User: The target is a helix-turn-helix domain-containing protein from a Streptacidiphilus species.

Target sequence: MRGQLPRTESSPRARYAAAVRQACADGDLPLVRRLFAQASAEVFTLRGLLTREDEIELGRRLTPRYQAGASLLLLAAEIGRSTQYTAKVLRLAGVTIRPAYRPVITVYPVDLDELRRRYEAGASVSGLARRIHYCRESTRKYLLRAGTELRPRPARTPLPSAGDVVDSG

Starting minibinder: SVFARLSRFLNFLGDRVEELLREGKLKSFADIAEFARDEFRSFMRSVAGEASPAEMREMRRKFRIFAALVFDVEIPEDE

Here is the predicted structure of the unmutated complex.
């Protein structure tokens, strides 16, 4: 936190102002200008233009609009920052960020030993996937994590279907 | 944002102070400090319709820090 300025003889603040005063007395105008620019940069150094306290307040200002449905993309554009930064300041204000894409439909605790036992007893990957509400590929990953030796996949044989005939309707 | 405008204002202030010192229109450290405070008041009026009360307070805090660094002036928090 850079909000505290010590008042000792060796303090960075006292030395800085003394340097500005000396540059003015010397008539060193380019140095005066540089010291002003450096002081400006110091005031804004934390997270570009904002301190941590500034970021918290910005997040609080954005909260009502975000909770009313405004997207991160919209809010980011309004403040001239990235969506990642905008999510950060909203989190600092205590907001839970909505998912950026469709959420995982269901996540259950996966009992890996039970999953393996069912598979070894003959259950199909597809049947297990439906039971645990994961896709087939994720279900295979959990079976492998459980140490399961997966059965060979059968050779691809197309199954006949009444709906496979391609004709104009 | 109003804070990006504050950053540009501080750059303008530095340019303007250098120019006025070169022209002999500011002669003392106190003249520079008074000029900077007057310019900041004008800046704050220019953003008053866009900035929330919290943003206004934070801009005053940032300028107070800037002034302490450059002028070694203690400005009361509530001005």
């Amino acid at each position: 936190m850079r909000g505290q300025l010590p008042r000792t003889e060796s303090s960075p603040r006292a030395r800085y102002a003394a340097a500005v005063r000396q540059a003015c007395a010397d008539g060193d105008l380019p140095l005066v200008r540089r010291l002003f620019a450096q002081a400006s940069a110091e005031v804004f150094t934390l997270r570009g233009l904002l301190t941590r306290e500034d970021e918290i307040e910005l997040g609080r200002r954005l909260t009502p609009r975000y909770q009313a449905g405004a997207s991160l993309l919209l809010l980011a554009a309004e403040i001239g920052r990235s969506t990642q930064y905008t999510a950060k300041v909203l989190r600092l204000a205590g907001v839970t960020i909505r998912p950026a894409y469709r959420p995982v439909i269901t996540v259950y605790p996966v009992d890996l030993d039970e999953l393996r036992r069912r598979y070894e007893a003959g259950a199909s990957v597809s049947g297990l996937a439906r039971r645990i509400h994961y896709c087939r590929e994720s279900t295979r990953k959990y079976l492998l994590r459980a140490g399961t030796e997966l059965r060979p996949r059968p050779a691809r044989t197309p199954l006949p279907s009444a709906g496979d005939v391609v004709d104009s309707g | 944002s109003v804070f990006a405008r504050l950053s540009r204002f501080l750059n303008f202030l530095g340019d303007r102070v250098e120019e006025l010192l070169r022209e002999g229109k500011l002669k003392s450290f106190a003249d520079i400090a008074e000029f900077a405070r007057d310019e900041f008041r004008s800046f704050m009026r220019s953003v008053a319709g866009e900035a929330s009360p919290a943003e206004m307070r934070e801009m005053r805090r940032k300028f107070r820090i800037f002034a302490a660094l450059v002028f070694d002036v203690e400005i009361p928090e509530d001005e």

Every structure and outcome here is a prediction, not a measurement.

The binder's Ser7 touches target Phe44, its Phe29 rests on target Val20, Arg21 and Cys24, and its Asp72 forms a salt bridge with target Arg13. What do S7L, F29L and D72N do?

Reply: Predicted binding is weaker, so the starting design remains the current lead. The binder cannot be placed reliably, leaving its new contacts unknown and the blame unassigned.

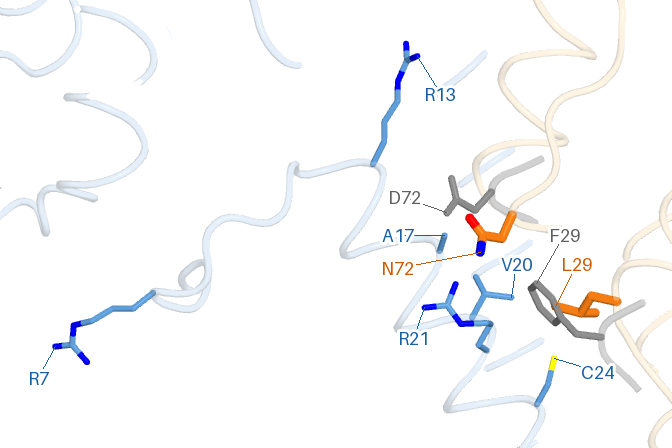
F29L and D72N near target Arg13, Val20 and Arg21, with old side chains gray, new ones orange and target residues blue. Here and below, any dashes link polar atoms that lie close in one sampled model; a bond that most other predictions lack is treated as absent in the text.

User: What about E50W with K62L? The binder's loop residue Glu50 has no lasting contact, while its Lys62 touches target Phe44 and hydrogen-bonds to the backbone of target Val43.

Reply: Predicted binding is essentially unchanged, and neither is kept. Trp50 finds no steady partner. In a shifted pose, Leu62 lies against target Val43 and Arg47, perhaps offsetting the lost hydrogen bond.

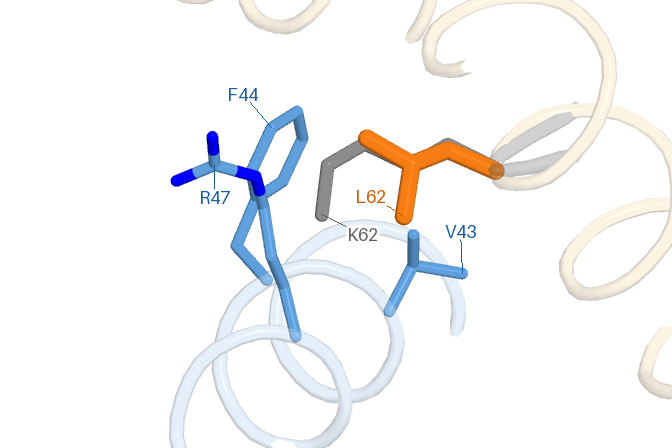
K62L near target Val43, Phe44 and Arg47, with the old binder overlaid on the new pose.

User: Binder Phe3 grazes target Phe44, which binder Ser7 also touches, and binder Asp72 pairs with target Arg13. How do F3M, S7I and D72Q fare?

Reply: They bring a predicted loss, with no dependable pose to explain it. Like the first design, this one enlarges binder position 7 and puts an amide at 72, but neither change is isolated.

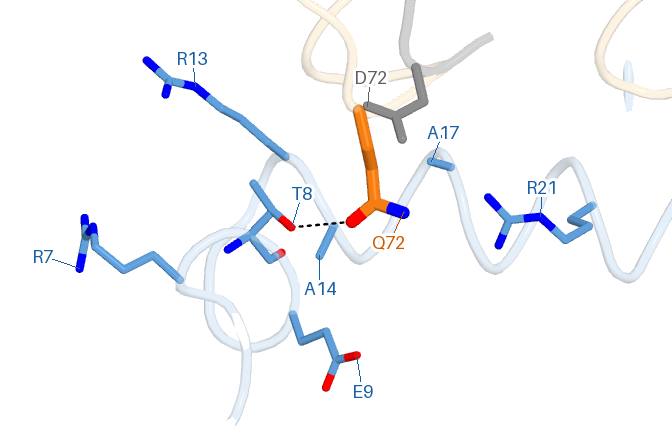
D72Q near target Arg7, Arg13 and Ala17.

User: And A30E, V70L and D72G? Binder Ala30 has no steady partner, Val70 meets target Val20 and Phe36, and Asp72 meets target Arg13 and Ala17.

Reply: The modelled interface improves, making this the current lead. Glu30 forms a salt bridge with target Arg21, Leu70 reaches target Leu35, Phe36 and Ala39, and Gly72 gives up its predecessor's salt bridge. The pose shifts, bringing binder Leu13 and Ile32 onto target Phe36 and adding a backbone hydrogen bond between binder Leu69 and target Tyr16. Fuller nonpolar packing and the new charge pair may both help.

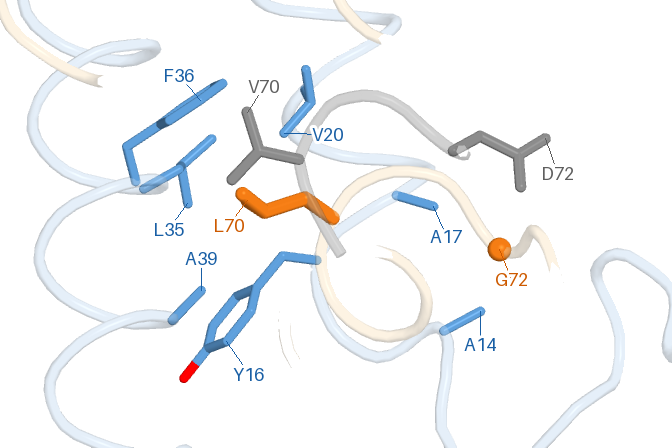
V70L and D72G near target Ala17, Leu35, Phe36 and Ala39.

User: Binder Glu18 now touches target Leu29 and pairs with target Arg33, while binder Phe29 covers target Val20 and Arg21. What follows from E18D and F29K?

Reply: A large predicted loss, and the current lead stands. No trustworthy pose emerges. Aspartate may be too short to keep glutamate's contacts, and lysine would bring positive charge beside a valine and an arginine.

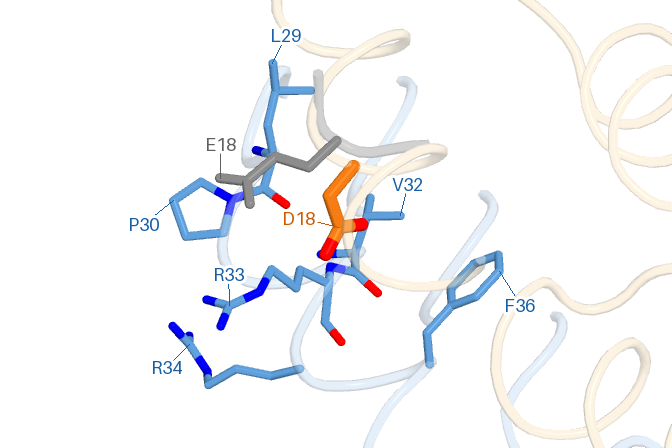
E18D overlaid on the earlier pose, near target Leu29 and Arg33.

User: In the binder's third helix, Phe66 contacts target Phe36, Ala39, Ser40 and Val43, and Leu70 contacts target Leu35, Phe36 and Ala39. What about F66M with L70V?

Reply: This design is expected to be a much weaker binder. Met66 keeps the same partners, while Val70 returns to target Val20 and Phe36. Losing a broad ring and some reach probably leaves this surface less well filled, though the effects cannot be separated.

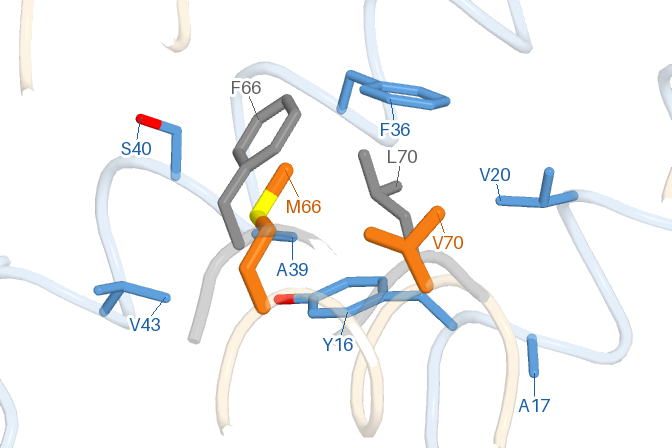
F66M and L70V near target Val20, Phe36, Ala39 and Val43.

User: Binder Asp15 pairs with target Arg33, and binder Glu74, in a loop, touches target Arg7. What do D15E and E74D change?

Reply: Predicted binding holds about level, so the current lead stays. Glu15 preserves the salt bridge, suggesting either acid serves there. Asp74 has no steady contact, at little apparent cost.

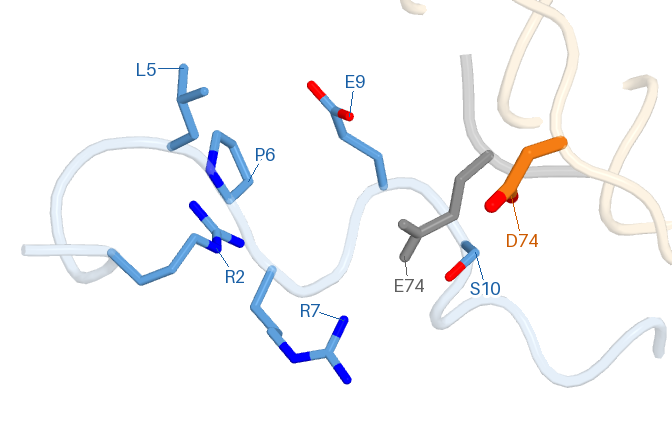
E74D near target Pro6, Arg7 and Glu9.

User: How about F3M and E30W, where binder Phe3 brushes target Phe44 and binder Glu30 pairs with target Arg21?

Reply: There is no clear predicted gain or loss, and neither is carried forward. Met3 only skims target Phe44, Glu53 and Asp54, Trp30 loses the salt bridge, and binder Glu58 picks up target Thr51. That bridge seems dispensable here.

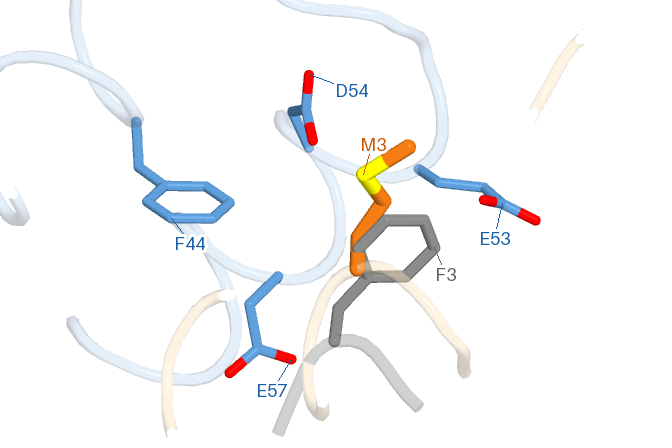
F3M near target Phe44, Glu53, Asp54 and Glu57.

User: Binder Leu10 sits against target Ser40, and binder Phe29 against target Val20 and Arg21. What happens with L10S and F29M?

Reply: The modelled interface deteriorates. Ser10 hydrogen-bonds to target Ser40 and touches target Phe44, and Met29 retains the old partners. However, the pose moves, parting binder Ser7 from target Phe44 and costing binder Glu18 its salt bridge and its contact with target Leu29. The hydrogen bond may not repay the lost nonpolar bulk.

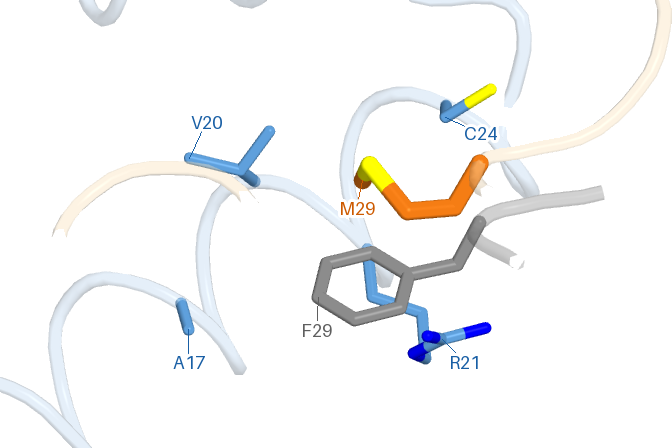
F29M near target Ala17, Val20, Arg21 and Cys24.

User: What of N11S, L69Y and L70M? Binder Asn11 grazes target Ser40, Leu69 hydrogen-bonds to the backbone of target Tyr16 and Ala17, and Leu70 touches target Leu35, Phe36 and Ala39.

Reply: Weaker binding is predicted. Ser11 gains a backbone hydrogen bond to target Arg33 and Met70 adds target Val20, but Tyr69 loses the bond to target Tyr16. The shifted binder also loses Glu18's salt bridge and Phe71's contact with target Phe36. The bulkier tyrosine may disturb a close fit.

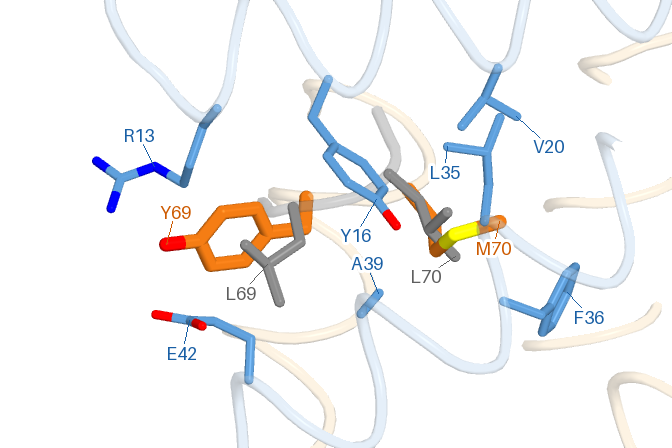
L69Y and L70M near target Arg13, Tyr16, Val20 and Phe36.

User: Binder Gly14 lightly touches target Arg33 and Phe36, Phe29 meets target Val20 and Arg21, and Phe71 leans on target Phe36. How do G14A, F29K and F71L fare?

Reply: Predicted binding is far weaker, with no reliable placement. Lysine at binder position 29 is again a suspect, although crowding at 14 or losing the ring at 71 could contribute.

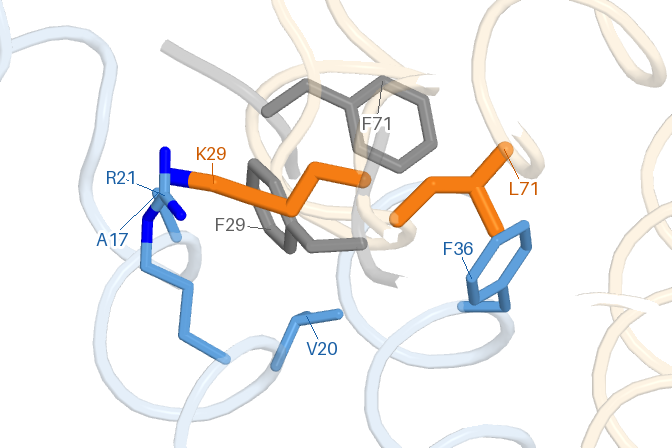
F29K and F71L overlaid on the earlier pose, near target Val20, Arg21 and Phe36.

User: And F3Y, F29K and F66L? These binder phenylalanines lie, respectively, by target Phe44, on target Val20 and Arg21, and along the target helix from Phe36 to Val43.

Reply: The predicted loss is large, and the new contacts are uncertain. Every design with Lys29 has fared badly, always alongside other substitutions. Here, Leu66 may also cover too little surface.

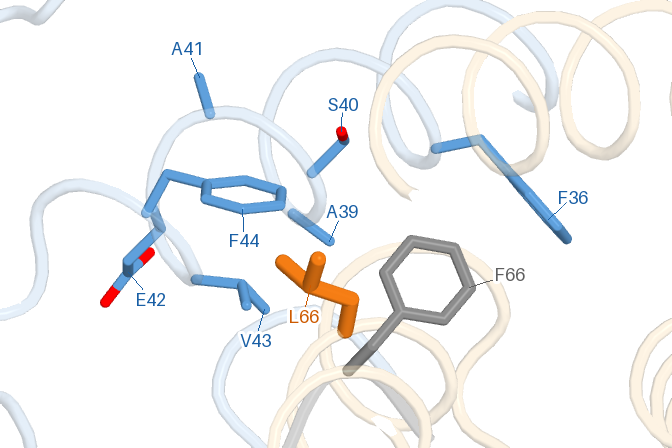
F66L overlaid on the earlier pose, near target Phe36, Ala39, Ser40 and Val43.

User: What about F29M, I65R and F66R? Binder Phe29 touches target Val20 and Arg21, Ile65 touches target Val43 and Leu49, and Phe66 spans target Phe36 to Val43.

Reply: A much weaker binder is expected, and no convincing pose forms. The arginines would put charges against a largely nonpolar surface, where shedding water is probably costly.

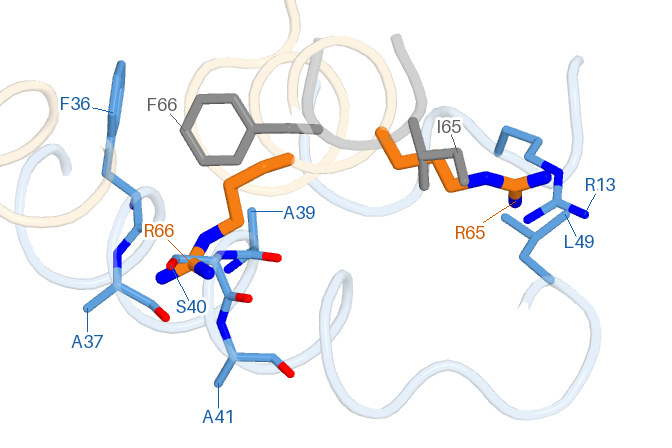
I65R and F66R overlaid on the earlier pose, near target Phe36, Ala39 and Leu49.

User: Binder Phe3 only skims target Phe44, and the binder's loop residue Val73 has no lasting contact. What do F3L and V73I do?

Reply: They give a predicted gain, and this design becomes the current lead. Leu3 settles against target Phe44, while Ile73 remains unengaged. Binder Asn11 gains a backbone hydrogen bond to target Arg33 as binder Glu18 loses its salt bridge there. Leucine may fit better than the rigid ring, though it is not tested alone.

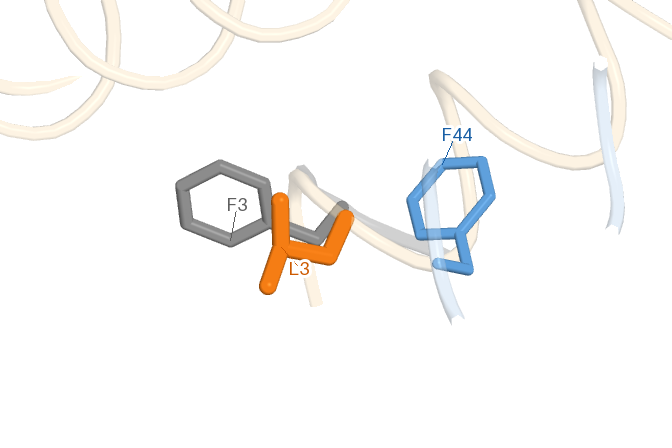
F3L beside target Phe44, with the old binder overlaid on the new pose.

User: Binder Phe29 now touches target Ala17, Val20 and Arg21, Glu58 has no steady partner, and Ala68 grazes target Arg13 and Ala14. What about F29L, E58R and A68V?

Reply: Predicted binding is stronger, and all three are kept. Binder Leu29 holds target Val20 and Arg21, Arg58 reaches target Thr51, and Val68 rests on target Arg13. As the pose shifts, binder Leu21 gains target Cys24 and Val32 and binder Leu70 gains target Val20, while binder Leu69 leaves target Ala39. Broader packing may explain the gain. F29L also appears in the first design, so that loss may reflect its companions or setting.

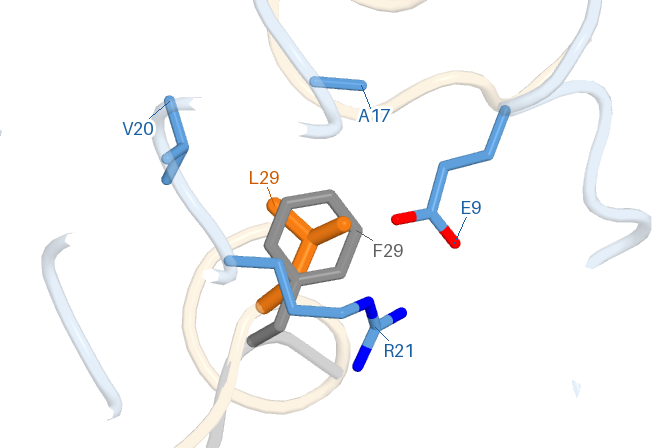
F29L near target Ala17, Val20 and Arg21, with the old binder overlaid on the new pose.

User: Which design is best overall?

Reply: This latest one, carrying F3L, F29L, A30E, E58R, A68V, V70L, D72G and V73I. Its interface is confidently modelled, and it is expected to be a far stronger binder than the start.

Final sequence: SVLARLSRFLNFLGDRVEELLREGKLKSLEDIAEFARDEFRSFMRSVAGEASPAEMRRMRRKFRIFAVLLFGIEIPEDE

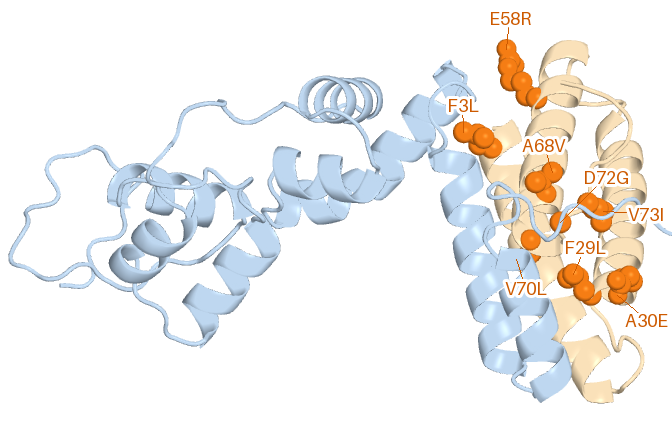
The final complex, with the target pale blue, the binder pale orange and changed side chains as orange spheres.

User: What does this target want from a binder?

Reply: The predictions favor broad nonpolar coverage. Binder Phe66 and Leu70 appear central, surrounding target Phe36 together with binder Leu13, Val17, Ile32 and Phe71. Leucines at binder positions 3, 6 and 10 cover target Phe44, binder Ile65 meets target Val43, and leucine or phenylalanine at binder position 29 suits target Val20.

Around that core, they favor backbone hydrogen bonds from binder Leu69 to target Arg15, Tyr16 and Ala17, and from binder Gly72 to target Thr8, with either acid at binder position 15 facing target Arg33. Individual salt bridges seem more expendable than packing.

Although the evidence comes from combined substitutions, the predictions disfavor binders with lysine at 29, arginines at 65 and 66, reduced bulk at 66 and 70, serine at 10, tyrosine at 69, or a larger residue at 7 paired with an amide at 72.